# Editing a nanobody against a (2Fe-2S)-binding protein

The target is a (2Fe-2S)-binding protein from a Clostridia bacterium, or possibly one domain of that protein.

Target sequence: MLGKAVPNETVANLVKMNKSPINECKDYTICLNSKCKVAYFSEEDMLLTKDIKVPIWYKDDATEKYACYCNRVTIDEVKNATIENNVKNLKELMNYTNVMKNGQCKKNHPFGKCCSTELNKLIEKYKN

Starting nanobody, numbered sequentially along the chain: QVQLVESGGGSVQAGGSLRLSCAASGRTDDDWIFAWFRQAPGKERENVAVIVEAVRFTYYAESVKGRFTISRDNAKNTVYLQMNSLKPEDTAVYYCAAVKLRPLRIQESSNYDYWGQGTQVTVSS

A model of the two together, with the target as the first chain:
């Protein structure tokens, strides 16, 4: 199985359709395969990337690659802010971008978890 | 455009094994969902197993978990149902079904667009 367990609240919030079949408890998994058109699946449900409100950054079909989903901050924005402002850590990054503000990652992030780990990795990659 | 032909059905005593095959013709790739359904006399058609190759996911009805295994051989474009520890309750016509990947509930027979003609499995006491 190529996936990771995700909260049902995350799936319910990110599906485009107004039908809310996600009110019941299901064990949803996000597909980690970048070439796979499947976003979320359970024993009973199959949901595709095109049916999800946001692009999933590692998928080949992603139209945008967000580093912070709550405020739609892209990976490129984090890279540029880090380089241009000599950012050394997440606290400094928050001075130049809207990352980590109004943290509702359980609702907005495709994995339903905090983006701080990914942001710190990006800072380490581009800082001097 | 997709045709499905089942084989491997037959009669077997309880505790025995059978392997059903579903040869698919036409264009099927990883973006296709394959399933086995069965219908016993006087009962509604029910899902037995599903394979979703795109995510390497399989599903089994509770009544067959641990006894049945669905698999797919992409080189032969064939889906299998290995049925072990068969019980008289498994007696039914078994159908192979397929649908192109889309948002759907994988257990619902109405969501499958292509069906085989079925193969009889009879399990005697």
């Amino acid at each position: 199985m190529l996936g990771k367990a995700v909260p049902n609240e995350t799936v319910a919030n990110l599906v485009k359709m107004n039908k809310s079949p996600i009110n019941e408890c299901k064990d949803y998994t996000i597909c980690l395969n970048s070439k796979c058109k499947v976003a979320y699946f359970s024993e009973e449900d199959m949901l595709l990337t095109k049916d999800i409100k946001v692009p999933i950054w590692y998928k080949d079909d992603a139209t945008e690659k967000y580093a912070c989903y709550c405020n739609r901050v892209t990976i490129d924005e984090v890279k540029n802010a880090t380089i241009e402002n000599n950012v050394k850590n997440l606290k400094e990054l928050m001075n130049y971008t809207n990352v980590m503000k109004n943290g509702q990652c359980k609702k907005n992030h495709p994995f339903g978890k905090c983006c701080s780990t990914e942001l710190n990795k990006l800072i380490e990659k581009y800082k001097n | 455009q997709v045709q499905l032909v089942e084989s491997g059905g037959g009669s077997v005593q309880a505790g025995g094994s059978l392997r059903l095959s579903c040869a698919a013709s036409g264009r099927t790739d990883d973006d296709w969902i394959f399933a086995w359904f069965r219908q016993a006399p006087g009962k509604e058609r029910e899902n037995v197993a599903v394979i979703v190759e795109a995510v390497r996911f399989t599903y089994y009805a509770e009544s067959v978990k641990g006894r049945f295994t669905i698999s797919r051989d992409n080189a032969k474009n064939t889906v299998y149902l290995q049925m072990n520890s068969l019980k008289p309750e498994d007696t039914a016509v078994y159908y192979c079904a397929a649908v192109k990947l889309r948002p759907l509930r994988i257990q619902e027979s109405s969501n499958y667009d292509y069906w085989g003609q079925g193969t009889q499995v009879t399990v005697s006491s």

All structures and outcomes here are computed predictions, and none has been measured.

## 1. V55P

V55P, in the binder's CDR2, is predicted to bind more loosely than the starting design, our first reference. Proline restricts the backbone and removes its amide hydrogen. However, neither design can be placed reliably on the target, so no contact explains the difference.

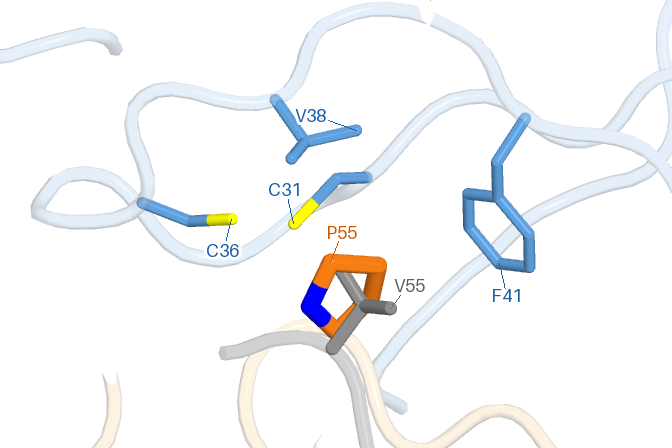
Close-up of V55P with target C31, C36, V38 and F41, showing the old side chain in gray, the new one in orange and target residues in blue. Here and below, any dashes link polar atoms that lie close in one sampled model; the text goes by what most predictions agree on, which may be fewer bonds.

## 2. R56E

Given R56E, the model expects diminished binding. The edit turns a positive CDR2 side chain negative, but the binding position is uncertain before and after, so we cannot point to a particular repulsion. The reference keeps R56.

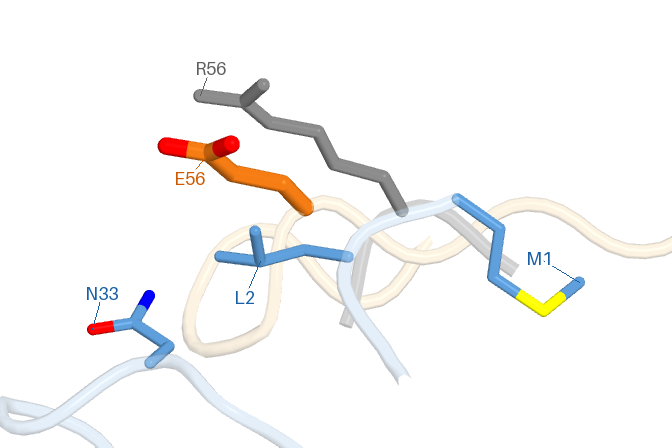
Close-up of R56E with target M1, L2 and N33.

## 3. A54Y, R102L and Q107Y

Introducing A54Y in CDR2, with R102L and Q107Y in CDR3, decreases predicted affinity. The candidate gains aromatic rings and loses a positive charge without settling into a definite pose. The loss cannot be assigned to any one edit, and none is kept.

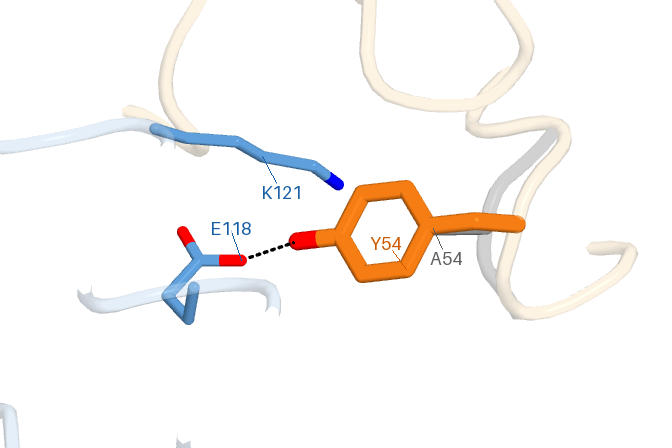
Close-up of A54Y, with the old binder laid onto the new pose and target E118 and K121 drawn.

## 4. V52I, R56F, Y59R and L104N

This candidate combines V52I, R56F and Y59R in CDR2 with L104N in CDR3, and its predicted affinity decreases. Size, charge and polarity all change together, and there is still no trustworthy interface to interpret. The reference stands.

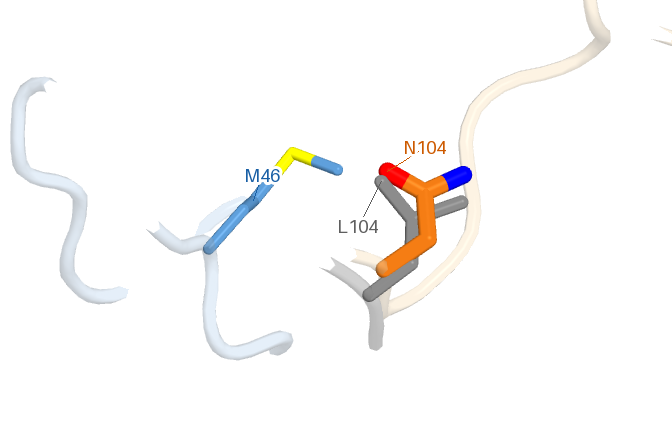
Close-up of L104N with target M46.

## 5. L101G

For the L101G candidate, modelled affinity falls relative to the reference. Glycine removes a hydrophobic side chain from CDR3 and makes the loop more flexible. Either could be costly, but the unresolved pose leaves the cause open. L101 stays.

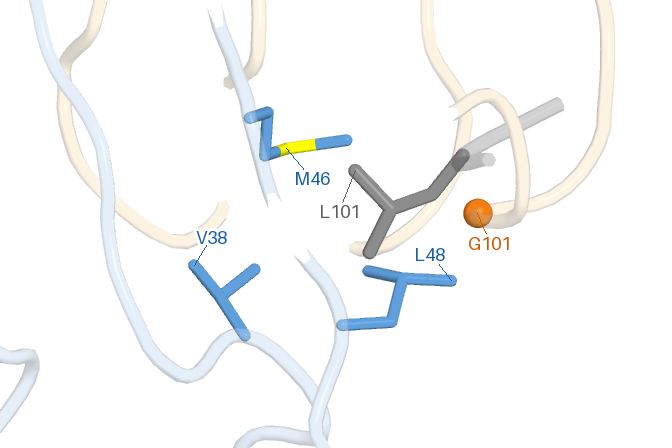
Close-up of L101G with target V38, M46 and L48.

## 6. Q107R

Q107R appears beneficial to predicted binding. Where the glutamine design has no dependable placement, this candidate does: the CDR3 arginine lies against target E44 and forms a salt bridge with it.

Arginine's long, positive side chain suits the target's acidic loop of E43, E44 and D45, and the pairing plausibly anchors the nanobody. Since this is the only edit, the gain belongs to it. The candidate becomes the reference.

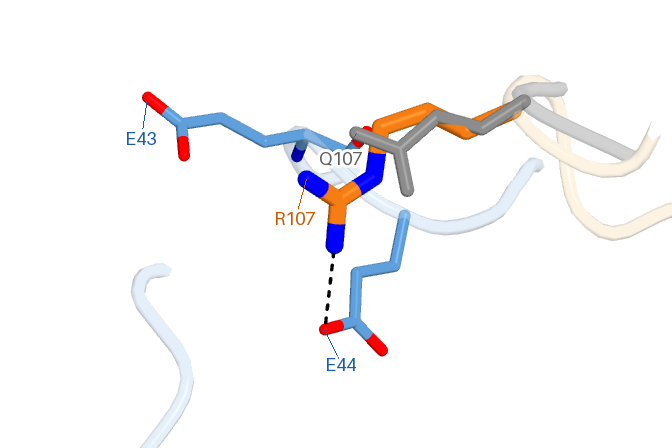
Close-up of Q107R with target E43 and E44.

## 7. V52M, V55N and Y59N

With V52M, V55N and Y59N in CDR2, the prediction is probably looser binding than the reference. Binder V52 rests on target M46, and methionine extends that contact to V38. But binder V55 sits against target C31, V38 and F41, of which asparagine retains only C31. At position 59, tyrosine's packing on target E43 dwindles to a graze.

Nearby, binder A54 gains packing on target C36 and a backbone hydrogen bond to N33, while binder F57 shifts from target E43 to M46. Binder P103 and R107 lose their packing on target D51 and E44, respectively. Putting a polar amide on a hydrophobic patch is a plausible cost, though these edits are not separated. All are dropped.

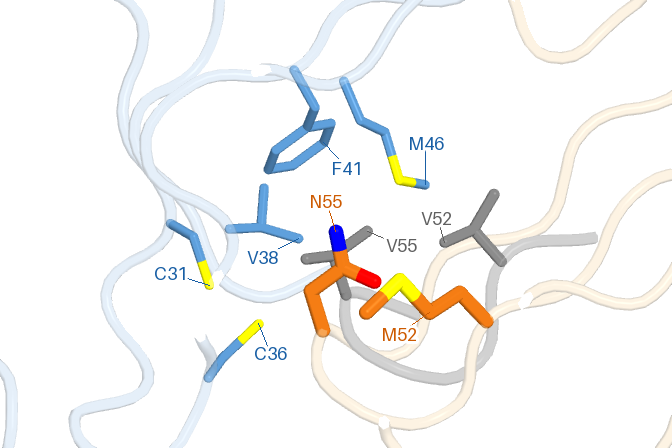
Close-up of V55N and V52M with target C31, C36, V38, F41 and M46.

## 8. L104T

Given L104T, the model expects essentially unaltered binding. Leucine and threonine each make a backbone-to-backbone hydrogen bond with target M46, which lies in a strand. The contact uses main-chain atoms, which probably explains why this side-chain swap matters little. Binder R56 also picks up packing on target L2, without a clear benefit. The reference keeps leucine.

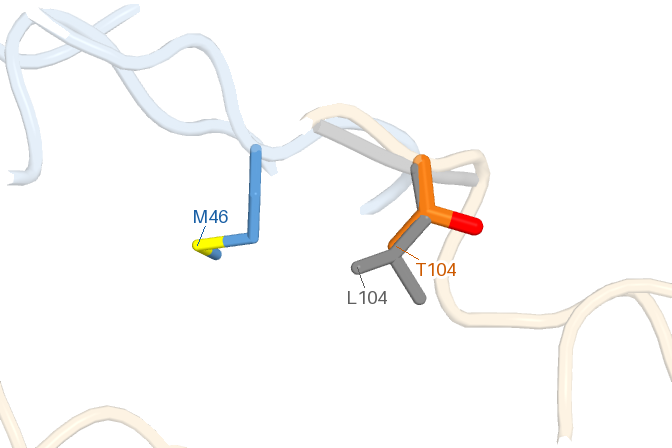
Close-up of L104T with target M46.

## 9. V52I, L104P and R105G

Introducing V52I, L104P and R105G sharply decreases predicted affinity. The model can no longer place the binder with confidence. In the reference, binder V52 packs against target M46, L104 bonds to that residue's backbone, and R105 brushes target S20, P21, E44 and D45.

Proline cannot donate a backbone hydrogen bond, and a neighbouring glycine adds flexibility, so together they may disrupt the pairing with the target strand. Isoleucine could also contribute. The reference is unchanged.

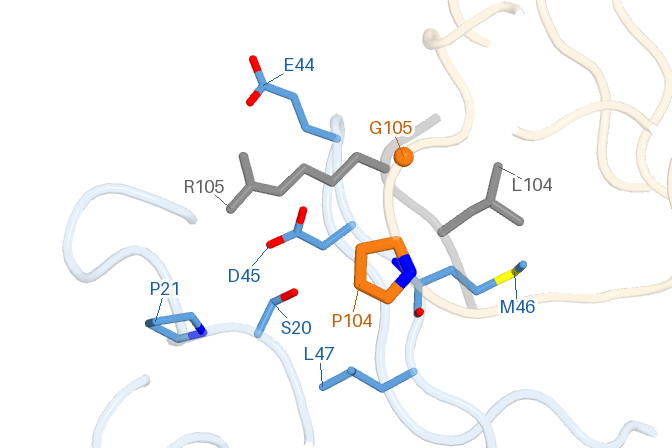
Close-up of L104P and R105G with target S20, P21, E44, D45, M46 and L47.

## 10. A54V, P103R and L104M

With A54V, P103R and L104M, predicted affinity increases. Alanine at binder position 54 only skims target C36, whereas the larger valine packs against it. Binder P103 rests on target L48 and D51. Arginine reaches farther, lying along target K19, L47 and D51 and hydrogen-bonding to the backbone of K16 and S20. Binder M104 preserves the main-chain bond with target M46.

Binder V55 also gains a backbone bond with target L2, while R107 comes near the similarly charged target K26. Fuller packing and added hydrogen bonds may explain the gain, but no edit is isolated. All three enter the reference.

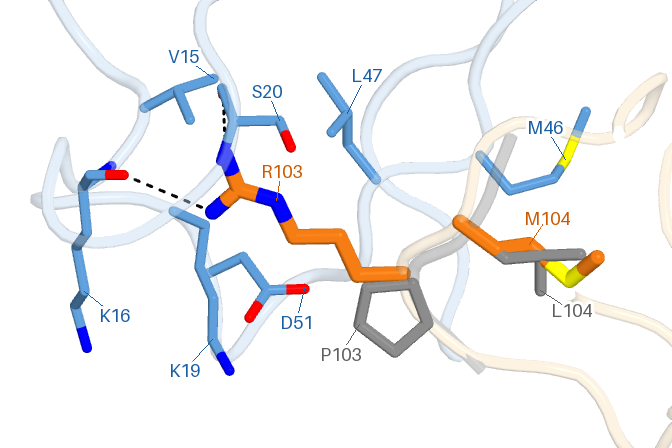
Close-up of P103R and L104M with target V15, K16, K19, S20, M46, L47 and D51.

## 11. R103N

For the R103N candidate, computed affinity stays about level. The shorter asparagine gives up arginine's contacts with target K16, K19 and S20. It still packs on target L47 and D51, and now hydrogen-bonds to D51, while binder I106 gains packing on target D45.

These gains may offset the losses, suggesting that arginine's reach is not essential here. R103 remains in the reference.

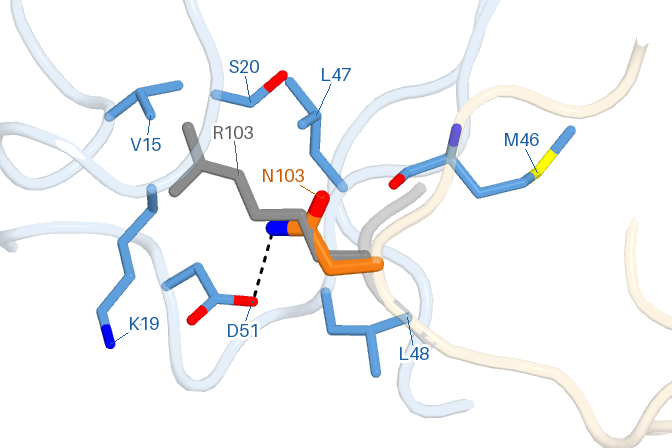
Close-up of R103N with target V15, K19, S20, M46, L47, L48 and D51.

## 12. V54I

V54I appears inconsequential for predicted binding. Both branched hydrophobic side chains sit against target C36, and the extra carbon finds no new partner. The backbone bond between binder V55 and target L2 disappears without an evident penalty, so it probably contributes little. The reference retains valine.

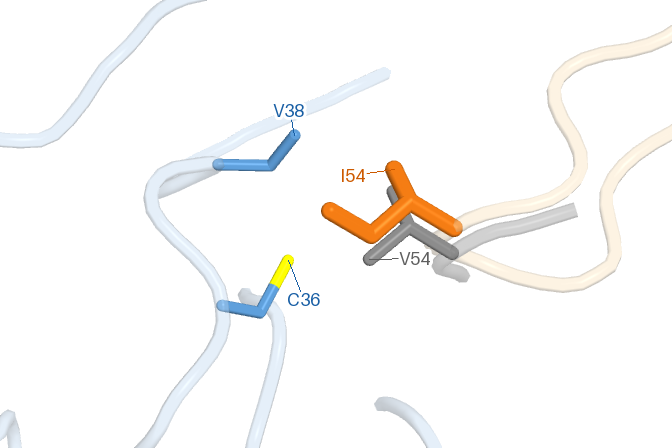
Close-up of V54I with target C36 and V38.

## 13. V55L, L101F and R105S

With V55L, L101F and R105S, the prediction is much looser binding than the reference. The candidate has no reliable pose. In the reference, binder V55 fits against target C31, V38 and F41 and bonds to the backbone of L2. Binder L101 covers target V38, M46 and L48, and R105 forms a salt bridge with target E44.

Enlarging two side chains that share target V38 may crowd the patch, while serine removes a complementary charge. We cannot tell which matters more, and none of the edits is kept.

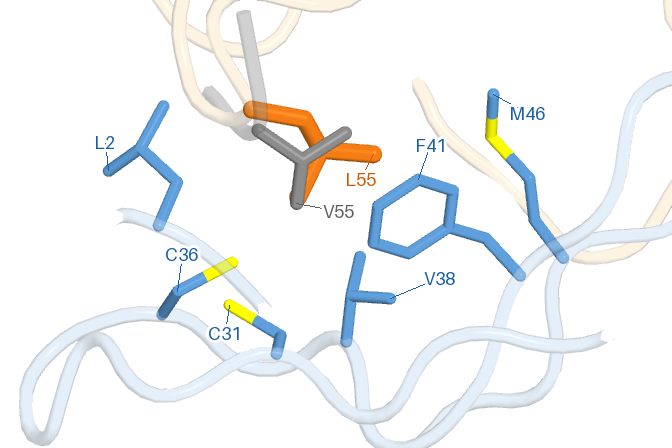
Close-up of V55L with target L2, C31, C36, V38, F41 and M46.

## 14. R102K, R105K, E108R and N111E

Given the CDR3 edits R102K, R105K, E108R and N111E, the model expects improved binding. The visible change is at binder position 105. Arginine forms a salt bridge with target E44, whereas lysine packs against and pairs with both E44 and D45, and hydrogen-bonds to the backbone of P21. Its compact charged tip may fit better between these loops.

Binder position 102 only grazes target M46 and L48 with either residue, and positions 108 and 111 make no lasting contact before or after. K105 is therefore the likeliest contributor, although effects on charge or loop shape from the others remain possible. All four edits join the reference.

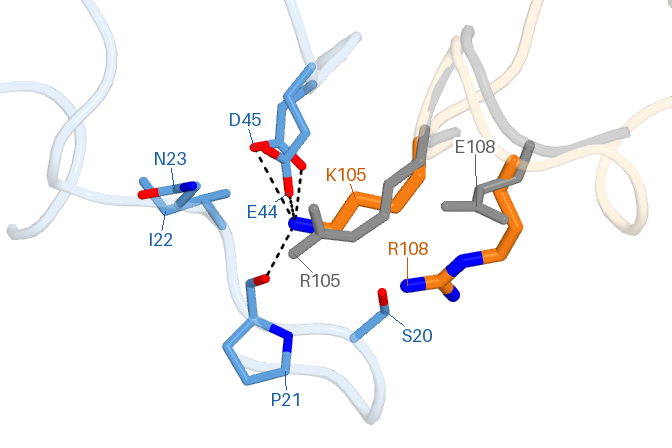
Close-up of R105K and E108R with target S20, P21, I22, N23, E44 and D45.

## 15. R56M, Y59E and R107L

Introducing R56M, Y59E and R107L decreases predicted affinity. Binder R56 packs against target L2, while methionine only brushes M1 and L2. Glutamate at binder position 59 keeps tyrosine's packing on target E43 but brings negative charges together. Leucine at 107 avoids arginine's proximity to target K26, yet forfeits the E44 salt bridge and scarcely reaches E43.

Each edit makes the binder less positive, which probably suits this acidic surface poorly. The reference stands.

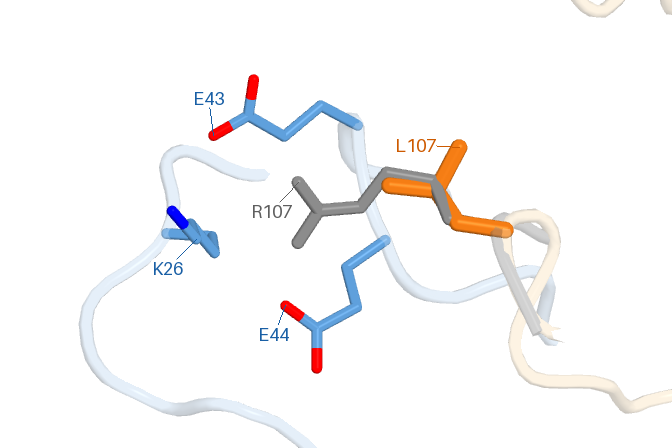
Close-up of R107L with target K26, E43 and E44.

## 16. I106F

The I106F candidate's predicted affinity decreases greatly. Binder I106 nestles against target E43, E44 and M46 and makes a backbone-to-backbone hydrogen bond with E44. Phenylalanine keeps that bond, but its packing shifts from E43 to D45.

Its neighbours lose contacts too: binder R103 no longer bonds to the backbone of target K16, and K105 loses its bond to target P21 and its salt bridge with E44. The bulky ring probably displaces this stretch of CDR3. Isoleucine stays.

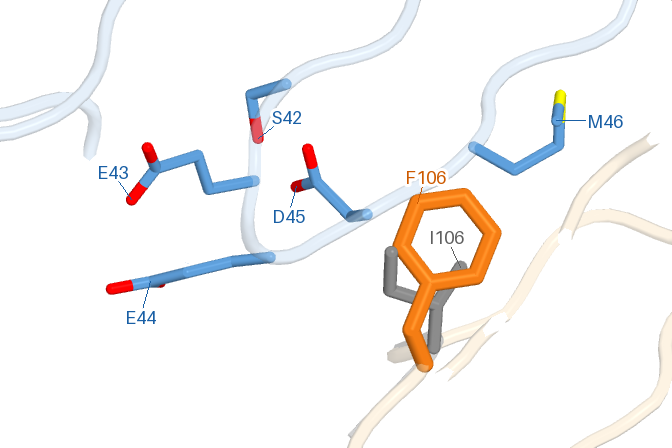
Close-up of I106F with target S42, E43, E44, D45 and M46.

## The final design and what the target wants

The best design is candidate 14, carrying A54V, R102K, P103R, L104M, R105K, Q107R, E108R and N111E. Its interface is modelled with confidence, and its predicted binding is far better than that of the start.

Final sequence: QVQLVESGGGSVQAGGSLRLSCAASGRTDDDWIFAWFRQAPGKERENVAVIVEVVRFTYYAESVKGRFTISRDNAKNTVYLQMNSLKPEDTAVYYCAAVKLKRMKIRRSSEYDYWGQGTQVTVSS

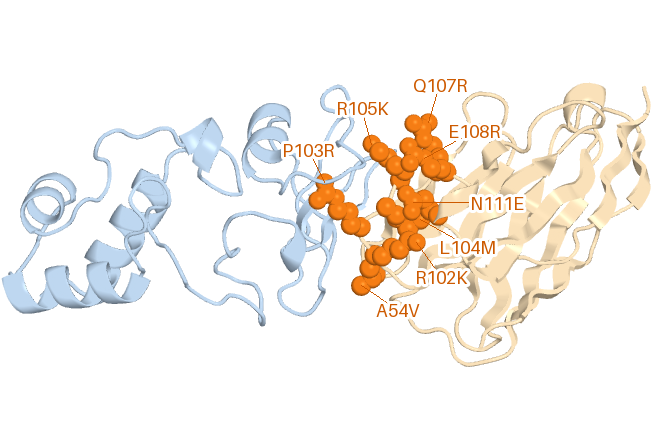
The whole final complex, with the target pale blue, the binder pale orange and side chains that differ from the start as orange spheres.

The predictions favor positive side chains facing the target's acidic loop: binder R107 for E44, and K105 for E44 and D45. At the intervening position, 106, they favor isoleucine over an aromatic ring. Binder positions 104 and 106 bond to the backbone of target M46 and E44, and leucine, threonine and methionine all preserve the pairing at 104. At 103, arginine and asparagine fare similarly against target L47 and D51, with the final arginine also bonding to K16 and N18.

On the target's hydrophobic patch, the predictions favor modest aliphatic side chains: binder V52 on M46, valine or isoleucine at 54 on C36, V55 on C31, V38 and F41, and L101 on V38, M46 and L48. Alongside these, binder F57 covers target F41, S42 and E43, Y59 rests on E43, and R56 meets L2.

The clearest edit to avoid is phenylalanine at binder position 106. Evidence from combined edits also argues against proline at 104, removing the positive charge at 105 or 107, an acidic residue at 59, a polar residue at 55, and extra bulk at 55 and 101.